# Reshaping a nanobody against a Sphingobacterium N-acetyltransferase domain protein

The target is an N-acetyltransferase domain-containing protein from Sphingobacterium: MKIITKFVIATEQDIEKLSMLAKDISTEKFSLVVEEQQLRTYLAANFNEKHLLKEVNSLSNQWLMVSVDDRPAGFARITSKGIRPDMAPRKRMIRIADFGILKVYANTTAKDSLLQKCLELCRSYDSIWIAEYVEDSLKEYFERNAFITLHNSGEHEGLLLPAVYMLREQP

The starting binder is a 117-residue nanobody: QVQLQESGGGLVQPGGSLRLSCAASGSSVSISTVGWYRQAPGKQREPVAISYGGDITGYAEPVKGRFTISRDNAQNKVYLQMNSLKPEDTAVYYCWLRDDETRPSSWGQGTQVTVSS

The two are predicted to dock like this:
């Protein structure tokens, strides 16, 4: 089993793969907790190819895709965007957003490969933050990887779902 | 240089309580992110409780509701109140501090906590 995490490149092929993967992962994550029409609108706005091409080319983002035997399995975005937790303004913080793995790969090390690459890219920051839907099945996974859930609550961008902030302090 | 000295560890029965103390010098607790990490035998060091300032705290899931982190800015100390202790809390507990200008973080030498019948 070959598991590799790479940057998403702004090519037609990579953007098409990312678009399909992100829609599939988001559908698995949200289809039971969001109205179908609301979800379709969210997917169309956030993961269409034109939008993703712009996002992948933005200096604010680094997009990562993990593959299992050359098949797209998961993705994450490292980004300076979003409303960070309200704390020490001089603290250098970076966000991991949209971290997700297809359910069919849940019992592989794909999520570990993806997270390890994210942590390596974020090593120069003081803290890594996540704001994710409170019932996300990956919450416990992040906690086992030294993320601590904050008491603060937030809202998932675009879906009006309750979210929690999680923080990992870099050594 | 920042120096951190832990105290308050020891042997305690399951269900018991301990209060860990960390005395800091060379930096001010009031303007720092401070916390407690622990390392059990054969495991990696993991966060237990972190105080970010401004009443913002975070706790590892296994200790929520049982452990409380606090500060005494006047004495420049950090505390960890540990209640309802369990055998799985057995570890060396480290005080940790980072001000916004210091990298890498500062660590204490550790204090042993052992929870056993």
């Amino acid at each position: 089993m070959k598991i590799i995490t790479k940057f998403v490149i702004a090519t037609e092929q990579d953007i098409e793969k990312l678009s399909m993967l992100a829609k599939d992962i988001s559908t698995e994550k949200f289809s039971l907790v969001v109205e179908e029409q609301q979800l379709r609108t969210y997917l169309a706005a956030n993961f269409n190819e034109k939008h993703l091409l712009k996002e992948v080319n933005s200096l604010s983002n680094q997009w990562l895709m993990v593959s299992v035997d050359d098949r797209p399995a998961g993705f994450a975005r490292i980004t300076s965007k979003g409303i960070r937790p309200d704390m020490a303004p001089r603290k250098r913080m970076i966000r991991i957003a949209d971290f997700g793995i297809l359910k069919v790969y849940a019992n592989t090390t794909a999520k570990d490969s993806l997270l390890q690459k994210c942590l390596e890219l974020c090593r120069s920051y003081d803290s890594i933050w996540i704001a994710e839907y409170v019932e996300d099945s990956l919450k416990e996974y992040f906690e086992r990887n030294a993320f601590i859930t904050l008491h603060n609550s937030g809202e998932h961008e675009g879906l009006l779902l309750p979210a929690v902030y999680m923080l990992r302090e870099q050594p | 240089q920042v120096q951190l000295q832990e105290s308050g560890g020891g042997l305690v029965q399951p269900g018991g309580s301990l209060r860990l103390s960390c005395a800091a010098s060379g930096s001010s607790v009031s303007i720092s992110t401070v916390g407690w990490y622990r390392q059990a035998p054969g495991k990696q060091r993991e966060p237990v409780a972190i105080s970010y300032g401004g009443d913002i705290t975070g706790y590892a899931e296994p200790v929520k509701g049982r452990f409380t982190i606090s500060r005494d800015n006047a004495q420049n100390k950090v505390y960890l109140q540990m209640n309802s202790l369990k055998p799985e809390d057995t570890a060396v507990y480290y005080c940790w501090l980072r001000d916004d200008e210091t990298r890498p973080s500062s660590w204490g030498q550790g204090t042993q906590v052992t929870v056993s019948s």

The site combines exposed hydrophobic target residues (Met87, Ile148, Leu150, Leu167) with a charged region formed by loop residues Arg90, Lys91, Arg92 and Asp126 and strand residue Glu169. The nanobody's CDR2 loop covers the hydrophobic patch, while CDR3 meets the charges. Numbering is sequential along each chain, with no antibody scheme.

All structures and binding outcomes here are computed, not measured. Each step makes replacements in the template, the best design so far.

1. Is the Y52K, G58R, W96N, R98H variant predicted to gain or lose affinity? Result: It loses a great deal of predicted affinity. In the template, Tyr52 rests on the target's hydrophobic patch, Trp96 lies against target Glu169, and Arg98 forms a salt bridge with that glutamate. The variant replaces all three, enlarges position 58 and cannot be placed reliably, so no single replacement takes the blame.

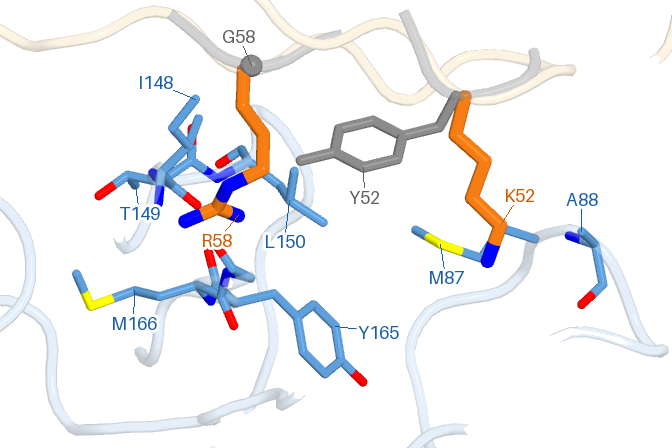
Y52K and G58R overlaid on the template's pose near target Met87, Ile148 and Leu150, with old side chains gray, new ones orange and target residues blue. Here and below, any dashes link polar atoms that lie close in one sampled model; only those that persist from model to model count as bonds in the text.

2. Would G58T count as an affinity-maturing change? Result: No, it erodes predicted affinity. Gly58 in CDR2 only grazes the target, whereas threonine packs against target Ile148 and Leu150. Although other contacts appear too, binder Tyr52 and Ile56 both lose Leu150, suggesting that the added side chain displaces its neighbours.

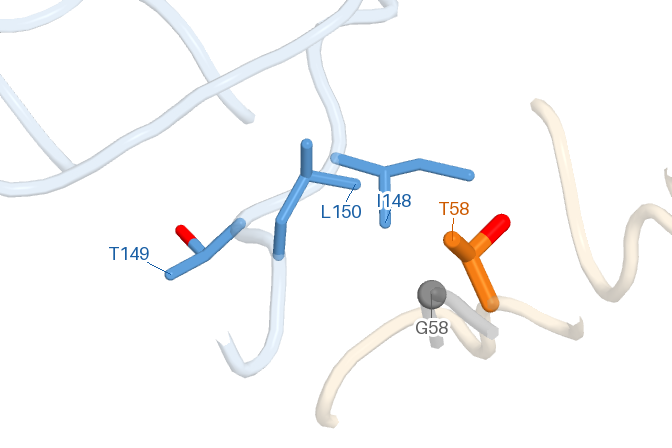
G58T beside target Ile148, Thr149 and Leu150.

3. What is the expected binding outcome of Y52N? Result: Severely impaired binding in the model. The binder's tyrosine spans target Met87, Leu150, Leu167 and Glu169, and with asparagine no convincing complex emerges. A small polar amide probably cannot cover this largely greasy surface as the ring does.

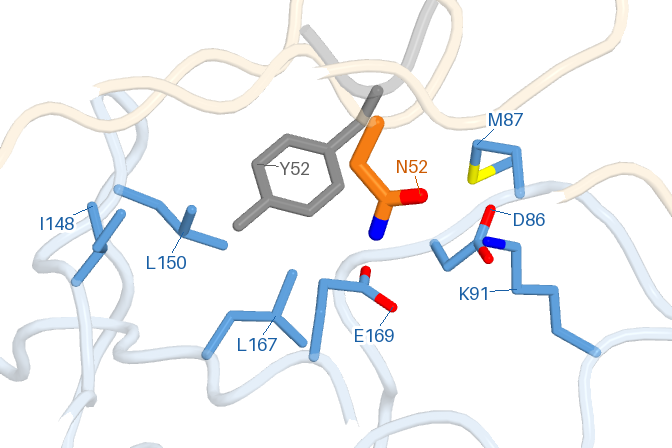
Y52N among target Met87, Leu150, Leu167 and Glu169.

4. Does I50Y tighten or loosen the modelled complex? Result: Neither; it is about unchanged. Tyrosine at this CDR2 position keeps isoleucine's contact with target Ile148 and also reaches Glu169, while binder Ile56 loses target Leu150. There seems to be room for a ring but no net benefit, and the template keeps Ile50.

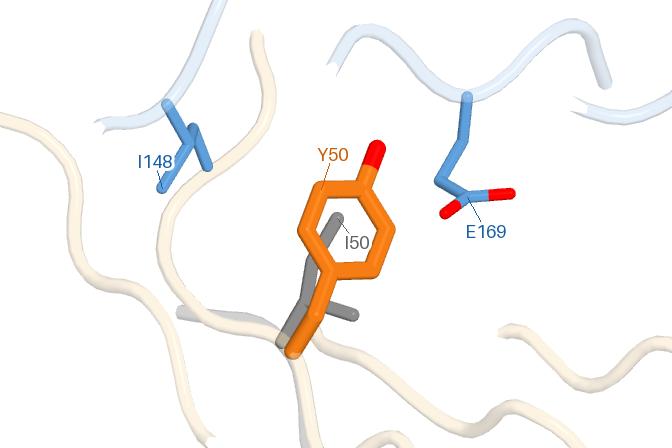
I50Y beside target Ile148 and Glu169.

5. Does the I50V, Y52W, Y59K, R98P variant gain or lose affinity? Result: Predicted affinity falls steeply. No dependable pose remains. Proline at binder position 98 cannot reproduce arginine's salt bridge to target Glu169 or its hydrogen bonds to the target backbone, and tryptophan may fit poorly in place of Tyr52. These effects cannot be separated here.

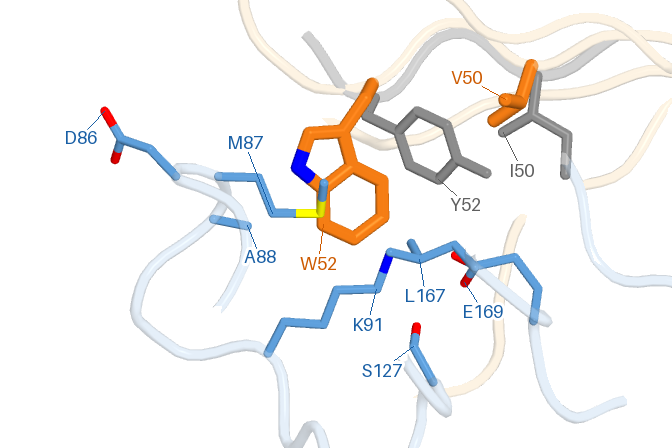
Y52W and I50V overlaid on the template's pose near target Met87, Leu167 and Glu169.

6. Would G58R with S105V mature affinity? Result: No, the pair sharply erodes predicted affinity. Both original residues make only glancing contact, Gly58 around target Ile148 and CDR3's Ser105 at target Gln170 and Pro171, yet the variant has no reliable placement. Crowding at 58 would agree with step 2, though the valine may contribute.

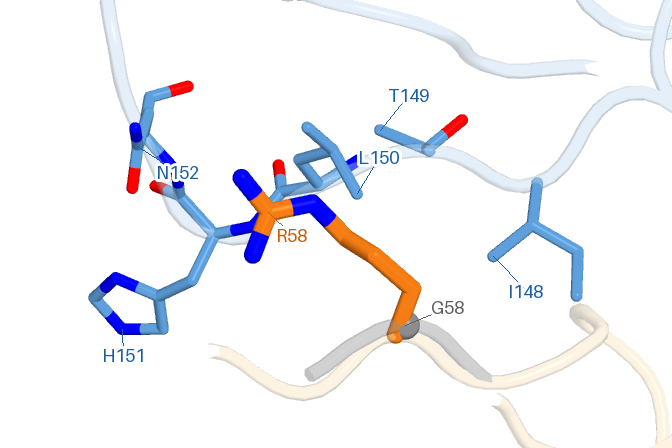
G58R overlaid on the template's pose beside target Ile148 through Asn152.

7. How does binding fare with T33I, Y52F, D100E and R103S? Result: Predicted binding is badly impaired. The model cannot settle on a complex. Serine is too short and lacks the charge to match binder Arg103, which pairs with target Asp126 and hydrogen-bonds to the backbone just before it. That is one plausible cause, but Tyr52 also loses its hydroxyl, and positions 33 and 100 both grow.

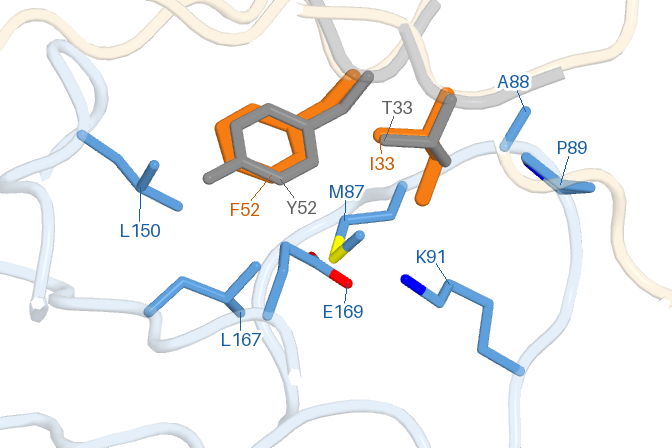
Y52F and T33I near target Met87, Lys91, Leu150 and Glu169.

8. Do G53S, R98K, D100R and E101A tighten or loosen the modelled complex? Result: They loosen it greatly. Binder Asp100 and Glu101 lie against target Arg90 in the template, while the variant's pose is uncertain. Removing both acids and adding a positive charge may set CDR3 against the target's basic loop, and lysine at 98 offers fewer hydrogen bonds than arginine.

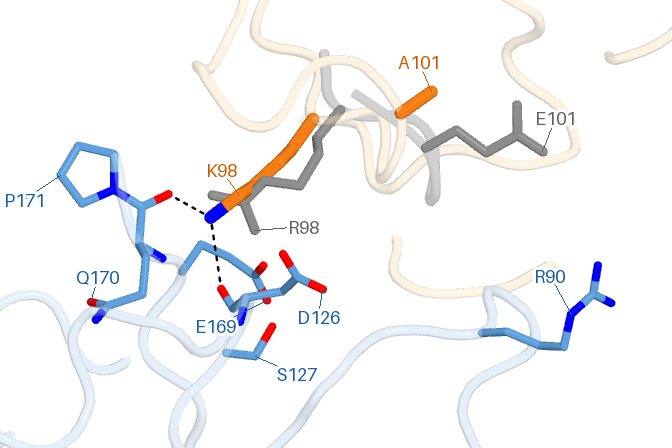
R98K and E101A near target Arg90, Asp126 and Glu169.

9. Does the I56R variant gain or lose affinity? Result: It gains predicted affinity and becomes the template. Ile56 in CDR2 touches target Met87 and Leu150; arginine keeps Met87 and exchanges Leu150 for Asp86. Its long stem probably suits the methionine while its positive tip approaches the acid. Binder Thr33 also gains a hydrogen bond to target Lys91, and binder Ile50 reaches target Glu169.

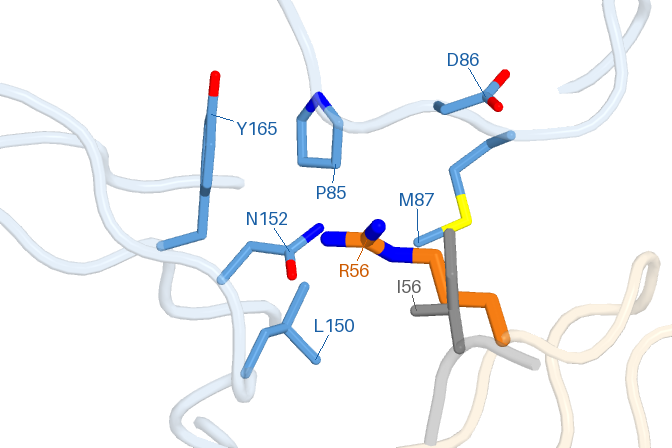
I56R near target Asp86, Met87 and Leu150.

10. Would G58S with Y59T be affinity-maturing? Result: No, predicted affinity erodes heavily. The original CDR2 residues brush target Ile148, but in the variant the nanobody shifts, putting Ser58 against target Leu160 and Leu161. Binder Ile50 loses its hold on target Ile148 and Glu169. The new contacts therefore seem to reflect a displaced binder.

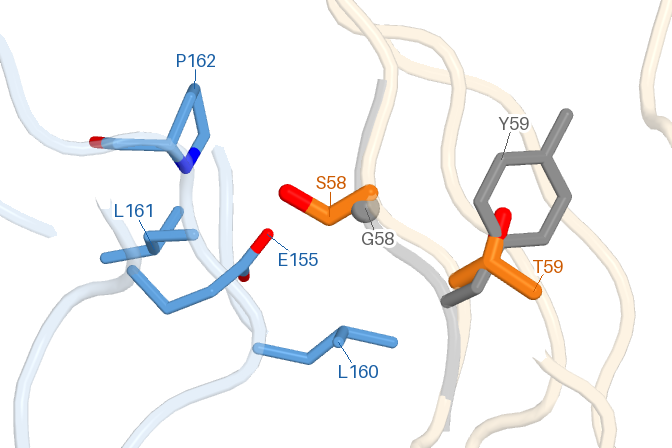
G58S and Y59T near target Leu160 and Leu161, with the old binder overlaid on the new pose.

11. What is the binding outcome of T57P, W96D, D100P and E101Y? Result: Greatly impaired binding is predicted. No trustworthy pose is found. Aspartate puts an acid where binder Trp96 meets target Glu169, tyrosine removes binder Glu101's salt bridge to target Arg90, and the prolines may distort both loops. Any of these could matter.

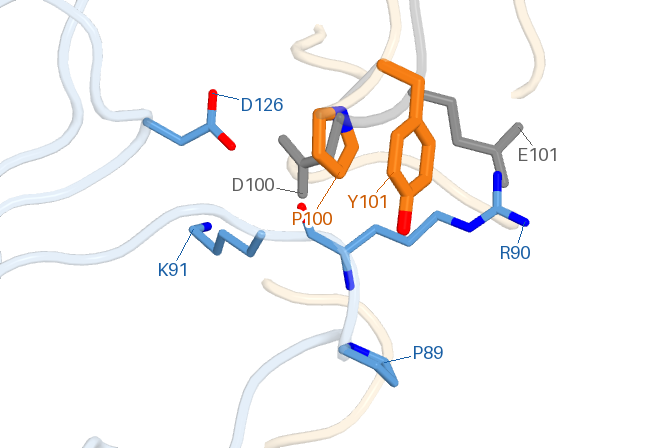
E101Y and D100P overlaid on the template's pose near target Arg90, Lys91 and Asp126.

12. Do I31D, R56I, D100L and E101L tighten or loosen the modelled complex? Result: They tighten it, and all four enter the template. Binder Leu100 packs against target Arg90 and Lys91, which aspartate only skimmed, and Leu101 stays on Arg90 without the former salt bridge. The leucines may suit the hydrocarbon stems of these basic residues. Meanwhile binder Arg98 moves its salt bridge from target Glu169 to Asp126, binder Ile56 gives up target Asp86, and Asp31 in CDR1 makes no lasting contact. The credit belongs to the combination.

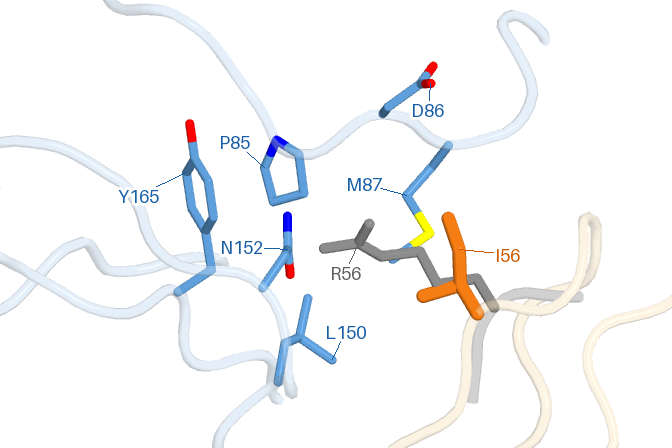
R56I near target Asp86, Met87 and Leu150.

13. Does the S28T, R98K, L100R, L101R variant gain or lose affinity? Result: It loses much of its predicted affinity. Where the leucines lay against the target's basic loop, binder Arg100 hardly reaches target Arg90 and Arg101 has no stable partner, as charge repulsion would suggest. Binder Lys98 hydrogen-bonds to the target backbone but lacks the salt bridge to Asp126. Position 28 stays off the interface.

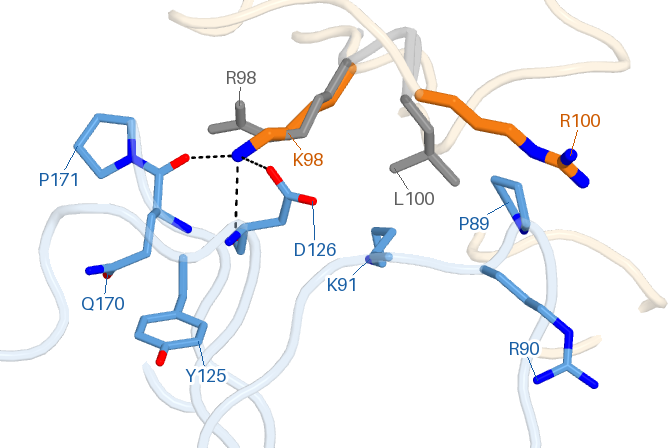
R98K and L100R near target Arg90, Lys91, Asp126 and Gln170.

14. Would I56R with P104R count as affinity maturation? Result: Yes, the pair matures predicted affinity, and both are carried forward. Binder Arg56 retains isoleucine's contact with target Met87 and adds a salt bridge to Asp86. Position 104 in CDR3 has no consistent target contact before or after. Step 9 points to Arg56 as the likelier contributor, although Arg104 could act indirectly.

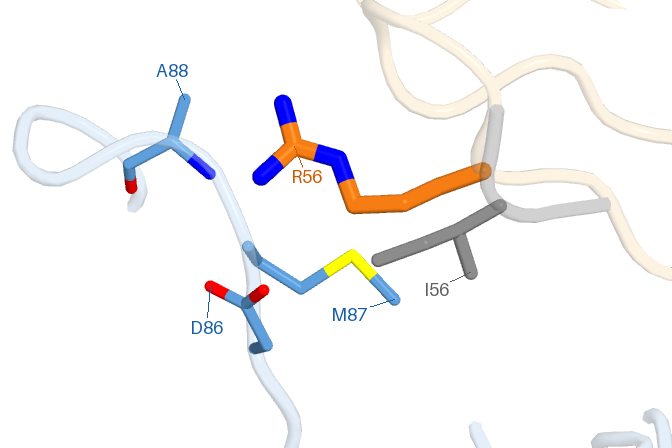
I56R beside target Asp86, Met87 and Ala88.

15. How does binding respond to G54Y and L100R? Result: Computed binding is strongly impaired. Tyr54 gives CDR2 new contacts with target Ala88 and Pro89. However, binder Leu100, which now rests on target Lys91 and Asp126, becomes a positive charge close to target Arg90, and binder Leu101 loses that arginine. Repulsion would fit steps 8 and 13, though L100R is never tested alone.

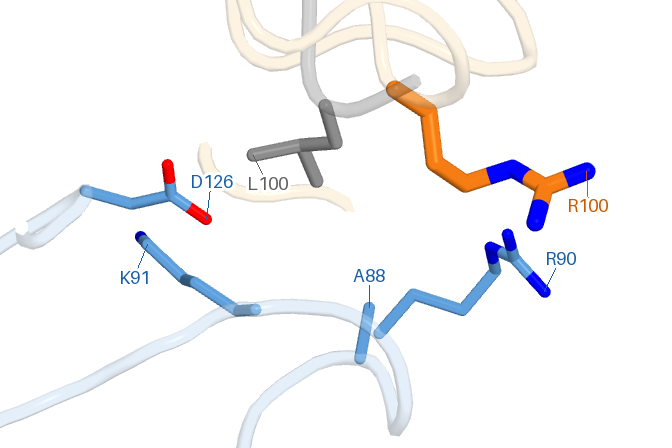
L100R near target Arg90, Lys91 and Asp126.

16. Does T33V tighten or loosen the modelled complex? Result: Neither; it stays about the same. Threonine in CDR1 lightly touches target Lys91 and Glu169, and the similarly sized valine sits more fully against Lys91. The hydroxyl appears dispensable, but removing it brings no clear gain, so Thr33 stays.

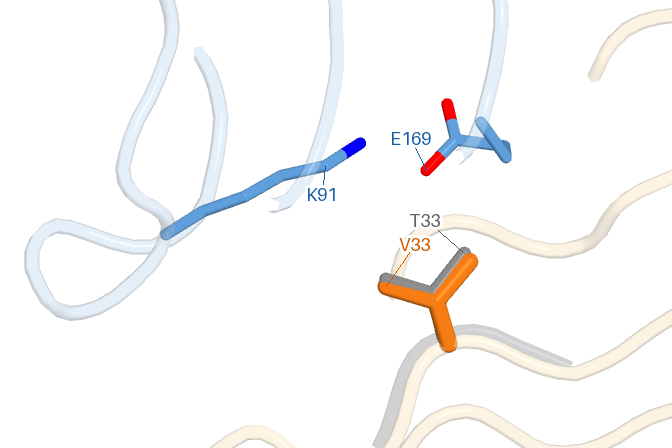
T33V beside target Lys91 and Glu169.

17. Does the T33I, R56I, L100T, L101E variant gain or lose affinity? Result: It suffers a large predicted loss. Binder Ile33 picks up target Arg90, but position 56 loses its salt bridge to target Asp86, and neither Thr100 nor Glu101 keeps the leucines' contacts. The combined losses probably explain the drop. Even a complementary charge does not hold position 101 on the basic loop here.

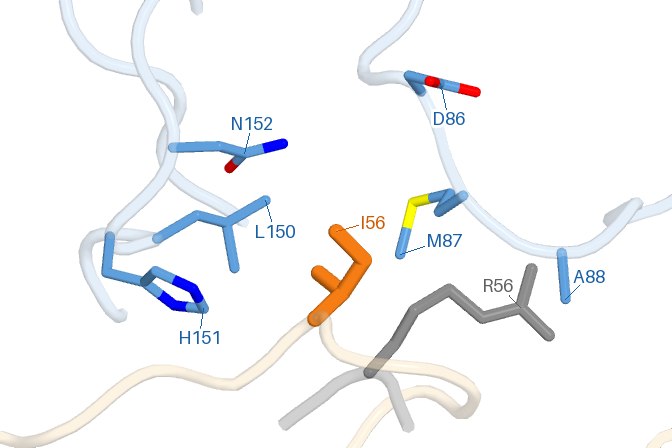
R56I near target Asp86, Met87 and Leu150.

18. Would G58F be an affinity-maturing change? Result: No, it drastically erodes predicted affinity. Binder Gly58 just skims target Ile148 and Leu150, and phenylalanine leaves the model without a credible complex. Although a ring matches those hydrophobic residues chemically, there is probably no space for it.

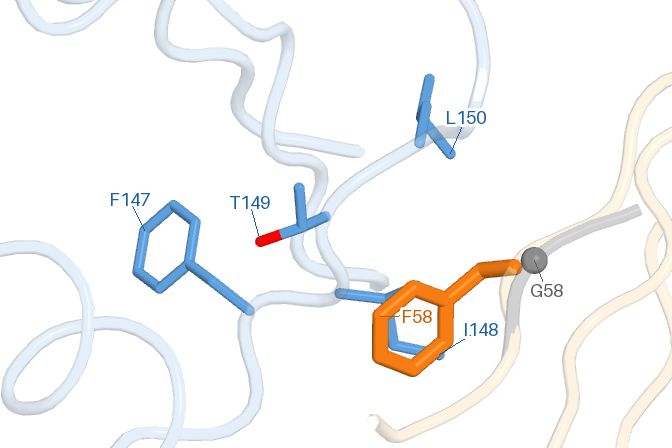
G58F overlaid on the template's pose beside target Phe147 through Leu150.

The best design is the template from step 14, carrying I31D, I56R, D100L, E101L and P104R. Its interface is confidently modelled, and its predicted binding is far better than the starting nanobody's.

Its sequence is: QVQLQESGGGLVQPGGSLRLSCAASGSSVSDSTVGWYRQAPGKQREPVAISYGGDRTGYAEPVKGRFTISRDNAQNKVYLQMNSLKPEDTAVYYCWLRDLLTRRSSWGQGTQVTVSS

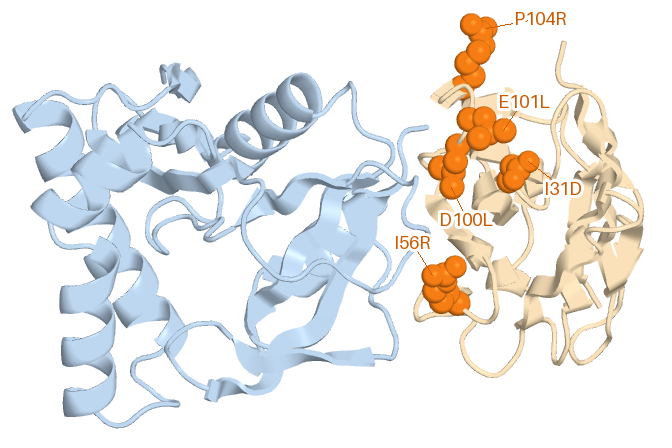
The final complex, with the target pale blue, the binder pale orange and side chains that differ from the start as orange spheres.

On the target's hydrophobic patch, the predictions favor a binder with tyrosine at 52, a hydrophobic side chain at 50 (isoleucine or tyrosine) and glycine at 58. At the patch's edge they prefer arginine at 56, which can lie on target Met87 while pairing with Asp86.

In CDR3, they favor leucines at 100 and 101 against target Arg90 and Lys91, arginines at 98 and 103 to pair with target Asp126, and Trp96 against target Glu169. These preferences are less certain, because each rests on grouped replacements.

The changes to avoid, according to the predictions, are a side chain at binder position 58, a small polar residue at 52 and, more tentatively, positive charge at 100 or 101 facing the target's basic loop.